Substitutions in an antibody Fv against ParM

The target is the chromosome segregation protein ParM from Gammaproteobacteria.

Target sequence: MVKTRFSRNQNDALFILALLETKQFNGAVPVAKMRTMISQPRDGELDASNFRKSLHALEDKGCIELLRARDLSLAAKLTRVGRHQAAKVYRERTGKELDVPPVDDEQMTIFDNED

Starting Fv, with heavy and light chains each numbered sequentially: VH: EVQLVESGGGLVQPGGSLRLSCAASGYTFSIFDIHWVRQAPGKGLEWIGGIDPYDGITIFSPKFKGRFTISADTSKNTAYLQMNSLRAEDTAVYYCARVYLDGSLDYWGQGTLVTVSS VL: DIQMTQSPSSLSASVGDRVTITCRASSSVNSDYLHWYQQKPGKAPKLLIYSASSLASGVPSRFSGSRSGTDFTLTISSLQPEDFATYYCQQSSFGSDAWTFGQGTKVEIK

Predicted complex (target, then binder):
């Protein structure tokens, strides 16, 4: 069985999406915001083009969905598959389990207000 | 640019109370935890505790549980350390620091001195 | 609870020397969530290395960090006069309720 490998930037992106879910930010997250959060301790900002390539690779793995926001900027949210890896990274970094509601009722609620 | 600025330190009597402030700027305050770390003169760094500013949930070193409390006000981008029943051994420089994605303390304030003396 | 044992507690070295500081975790750690800080007298600590081996912004390349099992190492390949400081490791892996700093290593230049 071949394991799926994730880059540091991909794991940071998955962690950010999980972290924001725990703060009740349940919509898609702007890619520019994610890049800024990852860049803070690094020497210079992450290259925007390379970060987008990393996110497209993450989408190709089925872990995130990339969306156009209302202002046409790129945004991301976790898929069910991506949540598995995100929960693993979240536990590693925080010691906490990812605490989100089951999908059934959540799907109906998500459609109500966020557009 | 990210900045953290502590204030509220000073001289206080044993048994007294003091509230320190940590004013944050240059990032979205509610996303990153704020931790408090102190350093007694000539000693090492000592972790006190931290807060998630979004929901107000705190963690504490067992040493400080019950005497110190941490809070945050997201409308002012400020975290607070309330210290009660102060003792001479609480004399230290008190720092606030931001917690990055991997748990490192990536930005620190310059510290505020608390002196507990009769 | 993970205890961080930092060694040595102090050292003296000459400019140009290779300096090594070790931080050992009391139990197996599941990742590279160990960080190094530099503190000069009268100043706030400054993040030097994060996630065991990544250099923070503005940190000279003579600094490096590494991990072997539960041993984490900070290396200064060629000590400079401005490297006179105290160095701390810090664990952030959340298998416990506590965050811990090592006791510190004071580096003095001869």
């Amino acid at each position: 069985m071949v394991k799926t490998r994730f880059s540091r930037n991909q794991n940071d992106a998955l962690f950010i999406l999980a972290l924001l879910e725990t703060k009740q930010f349940n919509g898609a997250v702007p890619v520019a915001k994610m890049r800024t959060m990852i860049s803070q301790p690094r020497d210079g900002e992450l290259d925007a083009s390379n970060f987008r390539k990393s996110l497209h690779a993450l989408e190709d793995k089925g872990c995130i969905e990339l969306l156009r926001a209302r202002d046409l900027s790129l945004a991301a949210k976790l898929t069910r598959v991506g949540r598995h890896q995100a929960a693993k990274v979240y536990r590693e970094r925080t010691g906490k389990e990812l605490d989100v509601p089951p999908v059934d009722d959540e799907q109906m609620t998500i459609f109500d207000n966020e557009d | 640019e990210v900045q953290l600025v502590e204030s509220g330190g000073g001289l206080v009597q044993p048994g007294g109370s003091l509230r320190l402030s940590c004013a944050a700027s240059g990032y979205t305050f509610s996303i990153f935890d704020i931790h408090w770390v102190r350093q007694a003169p000539g000693k090492g760094l000592e972790w006190i505790g931290g807060i998630d500013p979004y929901d107000g949930i705190t963690i504490f070193s067992p040493k400080f549980k019950g005497r110190f409390t941490i809070s945050a006000d997201t409308s002012k981008n400020t975290a607070y350390l309330q210290m009660n029943s102060l003792r001479a051994e609480d004399t230290a420089v008190y720092y606030c620091a931001r917690v990055y994605l991997d748990g490192s303390l990536d930005y620190w304030g310059q510290g505020t001195l608390v002196t507990v003396s009769s | 609870d993970i205890q961080m044992t930092q060694s040595p507690s102090s050292l003296s070295a000459s400019v140009g020397d290779r300096v090594t500081i070790t931080c050992r975790a009391s139990s197996s750690v599941n990742s590279d969530y160990l960080h190094w800080y530099q503190q000069k007298p009268g100043k706030a600590p400054k993040l030097l290395i994060y996630s065991a081996s990544s250099l923070a912004s503005g940190v000279p390349s003579r600094f490096s960090g590494s991990r072997s099992g539960t041993d984490f190492t900070l290396t200064i390949s060629s000590l400079q006069p401005e490297d006179f400081a105290t160095y701390y490791c810090q664990q952030s892996s959340f298998g416990s309720d506590a965050w811990t700093f090592g006791q510190g290593t004071k580096v003095e230049i001869k």

All structures and binding effects here, however plausible, are computed predictions rather than measurements.

Flag on light S57H: possible large gain in predicted affinity. In CDR-L2, light Ser57 offers only a backbone hydrogen bond to target Pro41. Histidine keeps that bond, lies against target Arg42 and Asp43, and hydrogen-bonds to Asp43, so fuller coverage of this loop probably explains the gain. Elsewhere, heavy Asp55 pairs with target Lys96, the heavy Leu101 backbone bonds to target Arg93, and light Asp32 replaces heavy Asp102 as the salt-bridge partner of target Arg8. This variant becomes the baseline.

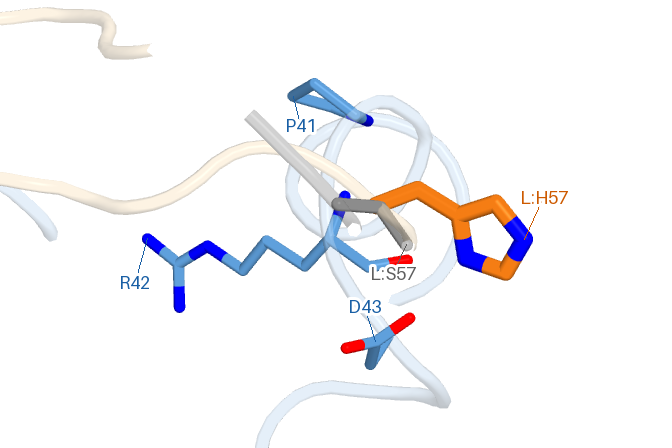
Light S57H beside target Pro41, Arg42 and Asp43, with the old side chain gray, the new one orange and target residues blue. In every panel, a dashed line is a polar contact in that particular model; the text follows the consensus of the predictions, so the two can differ.

Once heavy Y100F + light D32S + light S93Y is introduced, the predicted interaction weakens sharply. Heavy Phe100 in CDR-H3 still rests on target Ile38 and Pro41 but lacks the hydroxyl that bonds to the Ile38 backbone. Light Ser32 gives up the salt bridge to target Arg8, while light Tyr93 adds packing against target Glu92. The lost polar contacts, along with looser heavy-chain packing elsewhere, may outweigh that addition, though no single substitution can be blamed.

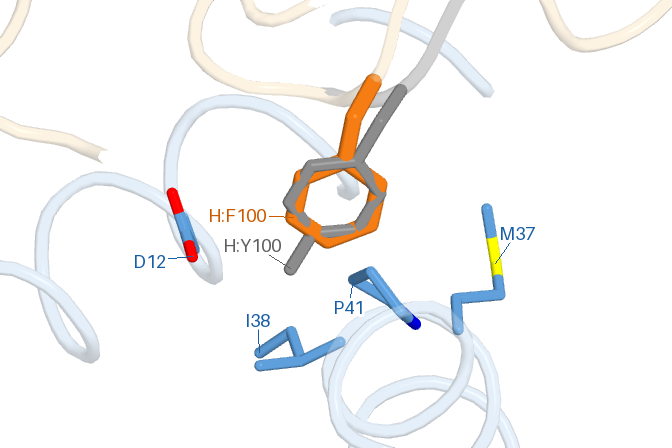
Heavy Y100F with target Asp12, Met37, Ile38 and Pro41.

Annotation for heavy R98T: predicted to be strongly affinity-reducing. Heavy Arg98, at the base of CDR-H3, hydrogen-bonds to target Gln40. With threonine, the complex cannot be modelled reliably, so the new contacts are unknown. Threonine is probably too short to reach Gln40, and the arginine may also help shape the loop.

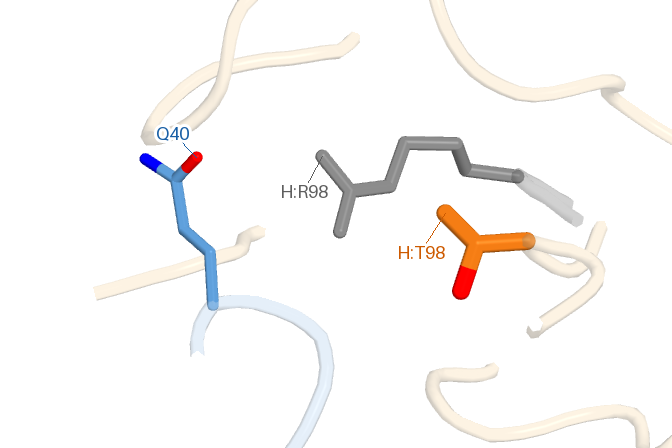
Heavy R98T with target Gln40.

Predicted binding after heavy Y54F + light Y33H + light H57S: much reduced, tentatively. In the baseline, heavy Tyr54 lies against target Lys23 and hydrogen-bonds to Gln24, while light Tyr33 lies against target Glu92 and Arg93 and bonds to Glu92. The variant removes both hydroxyls and has no dependable docked structure. Undoing the favorable light His57 is a likely contributor, but the cost of each tyrosine substitution is unresolved.

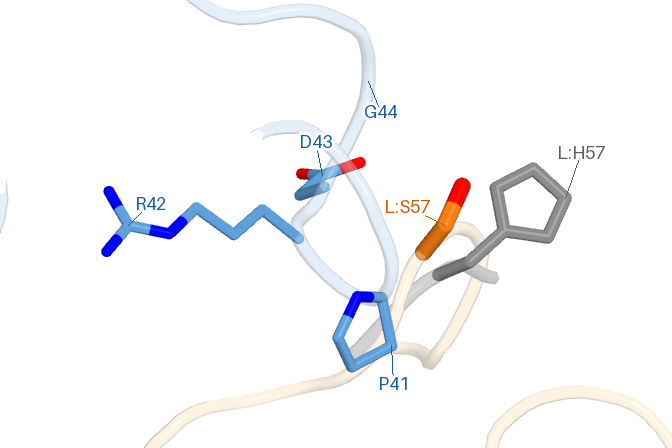
Light H57S with target Pro41, Arg42, Asp43 and Gly44.

The binder with heavy L101R is predicted to underperform the baseline by a wide margin. Heavy Leu101 in CDR-H3 sits in a hydrophobic patch formed by the target's helical residues Phe15, Ile16, Met37 and Ile38. The arginine variant cannot be placed with confidence. A long, charged side chain would plausibly crowd this patch and have to shed its water for little return.

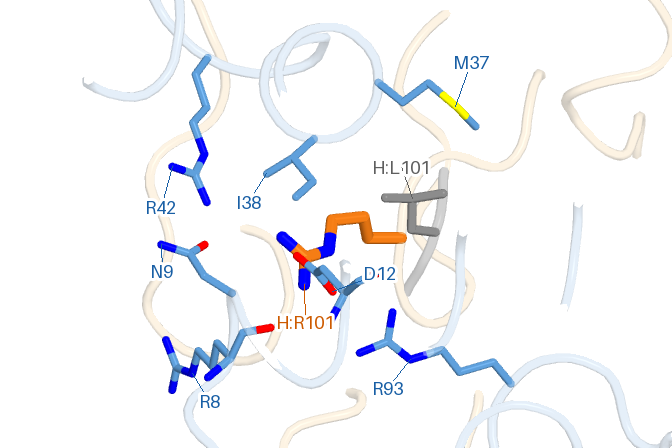
Heavy L101R laid onto the baseline pose, near target Asp12, Met37, Ile38 and Arg93.

Flag on light S51W: possible large loss of predicted affinity. Light Ser51 in CDR-L2 is close enough to target Arg8 to hydrogen-bond through its own backbone. No trustworthy arrangement emerges with tryptophan, whose bulky ring may simply not fit where the two proteins approach so closely.

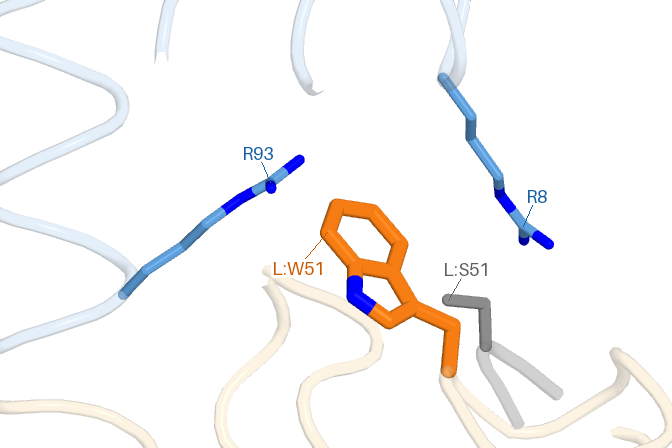
Light S51W with target Arg8 and Arg93.

Once light S53R is introduced, the predicted interaction persists at about the same strength. Light Ser53 in CDR-L2 hydrogen-bonds to target Arg8, whereas arginine finds no lasting partner. Target Arg8 also loses its links to light Asp32 and Ser51 but regains the salt bridge with heavy Asp102, which may compensate. The baseline still carries only light S57H.

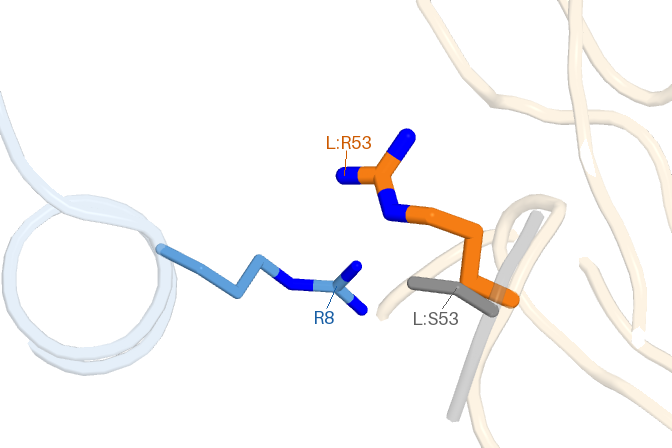
Light S53R with target Arg8.

Annotation for heavy S30F + heavy L101E + light S51D: strongly affinity-reducing, as computed. In the baseline, heavy Ser30 and light Ser51 use their backbones to bond to target Lys23 and Arg8, respectively, and heavy Leu101 occupies the hydrophobic patch. The variant's binding mode is uncertain. Glutamate, like arginine before it, would bring charge onto a nonpolar surface, a plausible cost that cannot be separated from the other two substitutions.

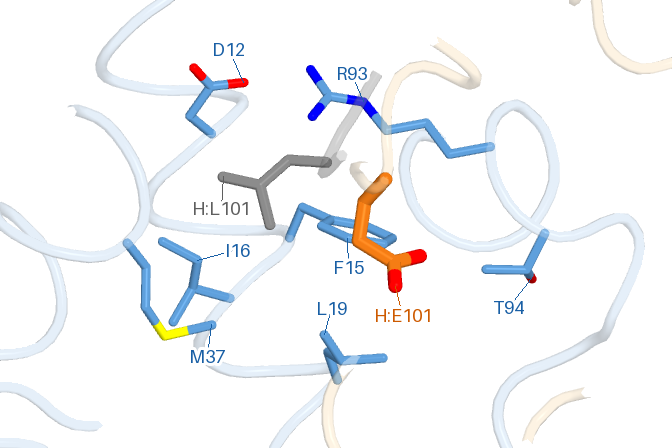
Heavy L101E laid onto the baseline pose, near target Asp12, Phe15, Ile16 and Met37.

Predicted binding after heavy I57Y + light S31Q + light F94Q: improved, tentatively. Heavy Ile57 in CDR-H2 only grazes target Lys96, while tyrosine packs against it, as suits a flat ring beside a long lysine chain. Light Gln31 brushes target Glu92, where serine has no stable contact. In CDR-L3, light Gln94 keeps the backbone bond and packing with Glu92 but drops phenylalanine's contacts with target Arg93 and Thr94. Light Ser54 also gains a hydrogen bond to target Arg8. The credit cannot be divided, and all three substitutions enter the baseline.

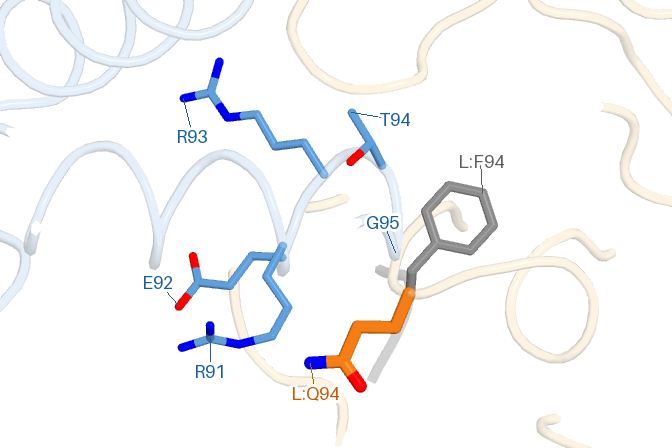
Light F94Q with the target stretch from Arg91 to Gly95.

The binder with heavy F32I is expected to underperform this new baseline. Heavy Phe32 in CDR-H1 rests against target Met37, and the shorter, branched isoleucine makes no persistent contact. The bond from light Ser54 to target Arg8 also disappears. New packing of heavy Ile31 on target Lys23 and heavy Leu101 on target Asp12 apparently does not make up the difference.

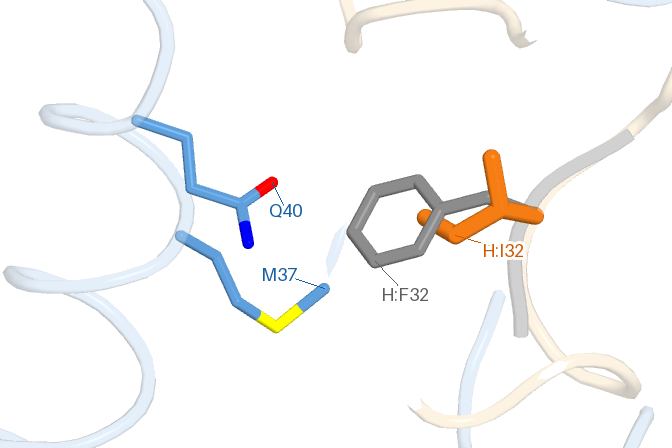
Heavy F32I with target Met37 and Gln40.

Flag on heavy I31D + heavy D52Q + heavy D106R: possible steep drop in predicted affinity. In the baseline, heavy Ile31 covers target Leu20 and Phe25, heavy Asp52 forms salt bridges with target Lys23 and Lys96, and heavy Asp106 skims target Gln40 and Pro41. The variant yields no reliable complex. Putting a charge beside hydrophobic residues and removing one between lysines both look costly, though neither is tested alone.

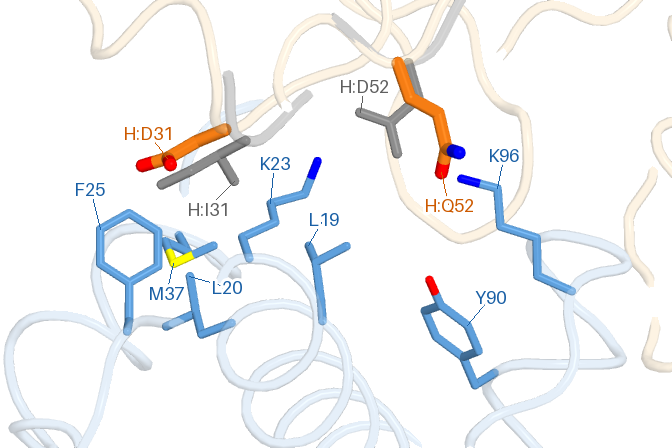
Heavy I31D + heavy D52Q laid onto the baseline pose, near target Leu20, Lys23, Phe25 and Lys96.

Once heavy I31F + light Y33N + light H57S is introduced, the modelled interaction weakens greatly. The new geometry is unresolved, leaving only the old contacts to reason from. Heavy Phe31 stays hydrophobic but may be too large beside target Leu20 and Phe25. Light Asn33 probably cannot reproduce tyrosine's packing and hydrogen bonds with target Glu92 and Arg93, and light Ser57 lacks histidine's reach toward target Asp43.

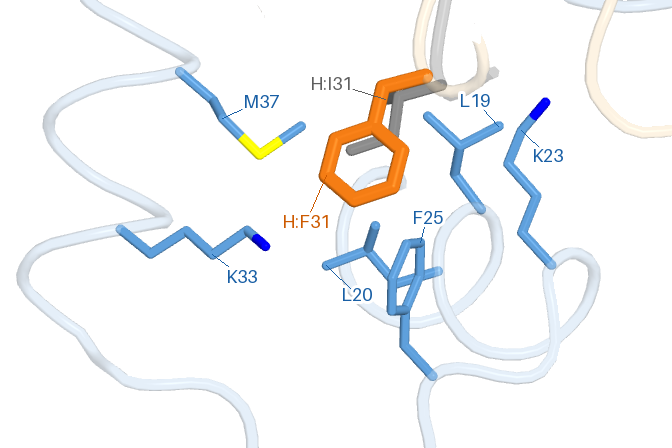
Heavy I31F laid onto the baseline pose, near target Leu19, Leu20, Phe25 and Met37.

Annotation for heavy Y54E + heavy R98N + light G95Q: expected to be markedly affinity-reducing. The substitutions remove the heavy Tyr54 ring from target Lys23, shorten the heavy Arg98 side chain that bonds to target Gln40, and add bulk where light Gly95 lightly meets target Thr94 and Gly95. No convincing placement is found. The result agrees with heavy R98T, although the other substitutions may contribute.

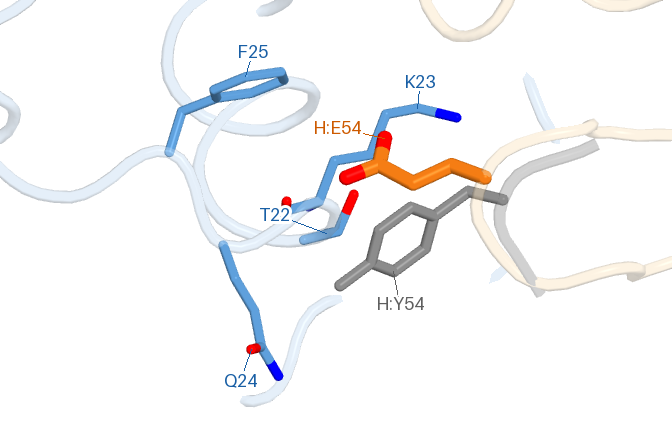
Heavy Y54E laid onto the baseline pose, near target Thr22, Lys23, Gln24 and Phe25.

Predicted binding after heavy D55N + light H57S + light Q94P: greatly reduced, tentatively. Heavy Asn55 loses a marginal contact with target Lys96. Light Ser57 keeps the backbone bond to target Pro41 but lets go of Arg42 and Asp43. Light Pro94 lies against target Glu92 and Arg93 without the backbone bond to Glu92, perhaps because proline has no amide hydrogen and constrains the loop. Light Tyr33 also loses its bond to Glu92. These losses probably act together, and the baseline stands.

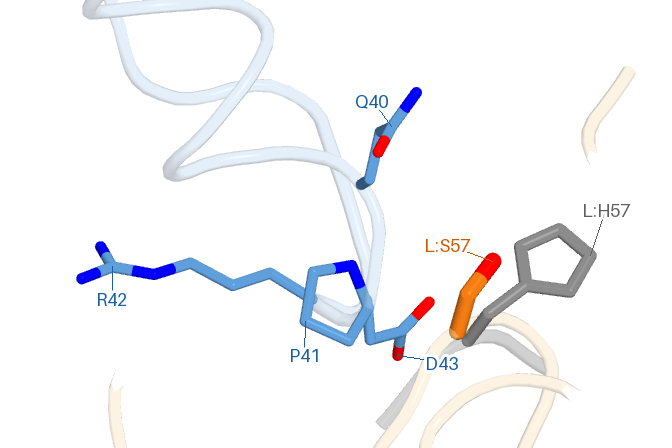
Light H57S with target Gln40, Pro41, Arg42 and Asp43.

The binder with light H57R is predicted to outbind the baseline. Arginine retains the backbone bond to target Pro41, gives up histidine's hydrogen bond to target Asp43, and bonds to the backbone of target Gln40 while lying along Pro41, Arg42 and Asp43. Nearby, heavy Tyr100 gains packing on Gln40 and heavy Tyr107 loses its bond to that residue's backbone. No salt bridge to Asp43 appears, so reach and coverage seem a likelier explanation than charge pairing. The substitution is carried forward.

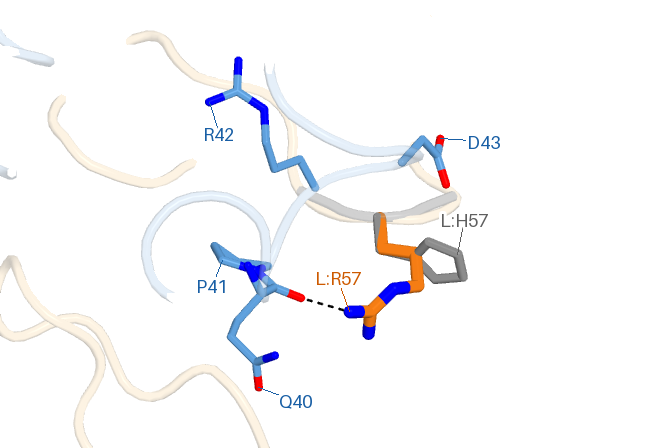
Light H57R with target Gln40, Pro41, Arg42 and Asp43.

Flag on heavy Y54F + light R57S + light Q94P: possible large loss of computed affinity. Heavy Phe54 stays against target Lys23 and adds contact with Gln24. Light Ser57, however, retains only the backbone bond to target Pro41, and light Pro94 shifts from target Glu92 to Arg93 and Thr94, again without its backbone bond. Salt bridges from heavy Asp55 to target Lys96 and light Asp32 to target Arg8 also go. The contacts point toward the light-chain substitutions without isolating either, and the baseline is kept.

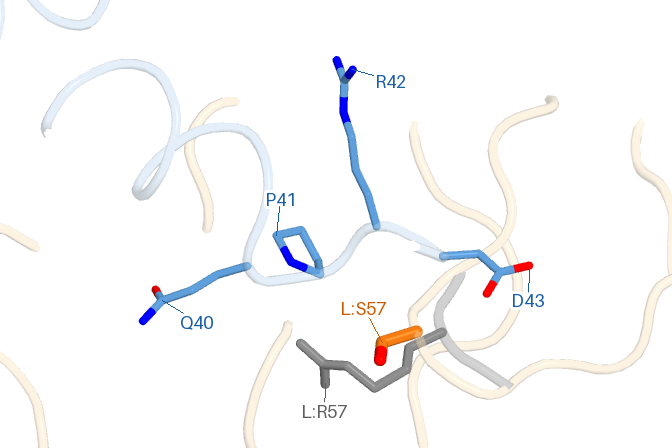
Light R57S with target Gln40, Pro41, Arg42 and Asp43.

The best design overall carries heavy I57Y + light S31Q + light S57R + light F94Q. Its interface is modelled with confidence, and it is predicted to bind far better than the starting Fv.

Final sequence: VH: EVQLVESGGGLVQPGGSLRLSCAASGYTFSIFDIHWVRQAPGKGLEWIGGIDPYDGYTIFSPKFKGRFTISADTSKNTAYLQMNSLRAEDTAVYYCARVYLDGSLDYWGQGTLVTVSS VL: DIQMTQSPSSLSASVGDRVTITCRASSSVNQDYLHWYQQKPGKAPKLLIYSASSLARGVPSRFSGSRSGTDFTLTISSLQPEDFATYYCQQSSQGSDAWTFGQGTKVEIK

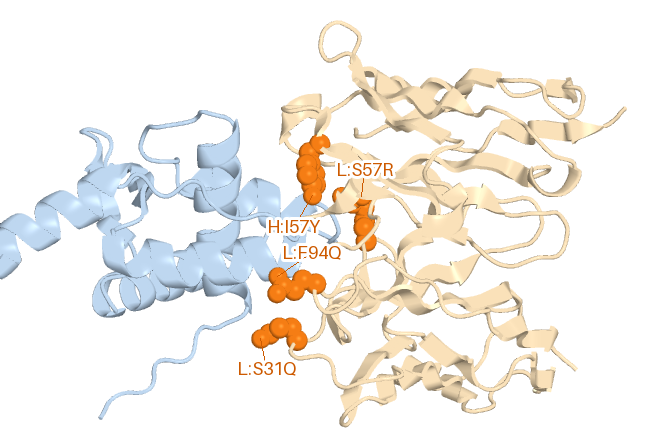
The final complex, with the target pale blue, the binder pale orange and side chains that differ from the start as orange spheres.

Against this target, the predictions favor a long polar side chain at light 57 that follows target Gln40 through Asp43, with arginine ahead of histidine and histidine far ahead of serine. Single substitutions also support hydrophobic heavy Leu101 on the target's Phe15, Ile16, Met37 and Ile38 patch, an aromatic ring at heavy 32, heavy Arg98 reaching target Gln40, and a small residue at light 51 beside target Arg8. Light 53 accepts arginine without benefit.

With less certainty, because the evidence comes from combined substitutions, the predictions favor acidic and aromatic side chains around target Lys23 and Lys96, supplied by heavy Asp52, Asp55, Tyr54 and Tyr57. The same goes for heavy Ile31 on target Leu20, tyrosines that both pack and hydrogen-bond at heavy 100 and light 33, and a residue at light 94 that preserves the backbone bond to target Glu92. They disfavor charge at heavy 101, bulk at light 51, shorter side chains at heavy 32, heavy 98 and light 57, and possibly proline at light 94.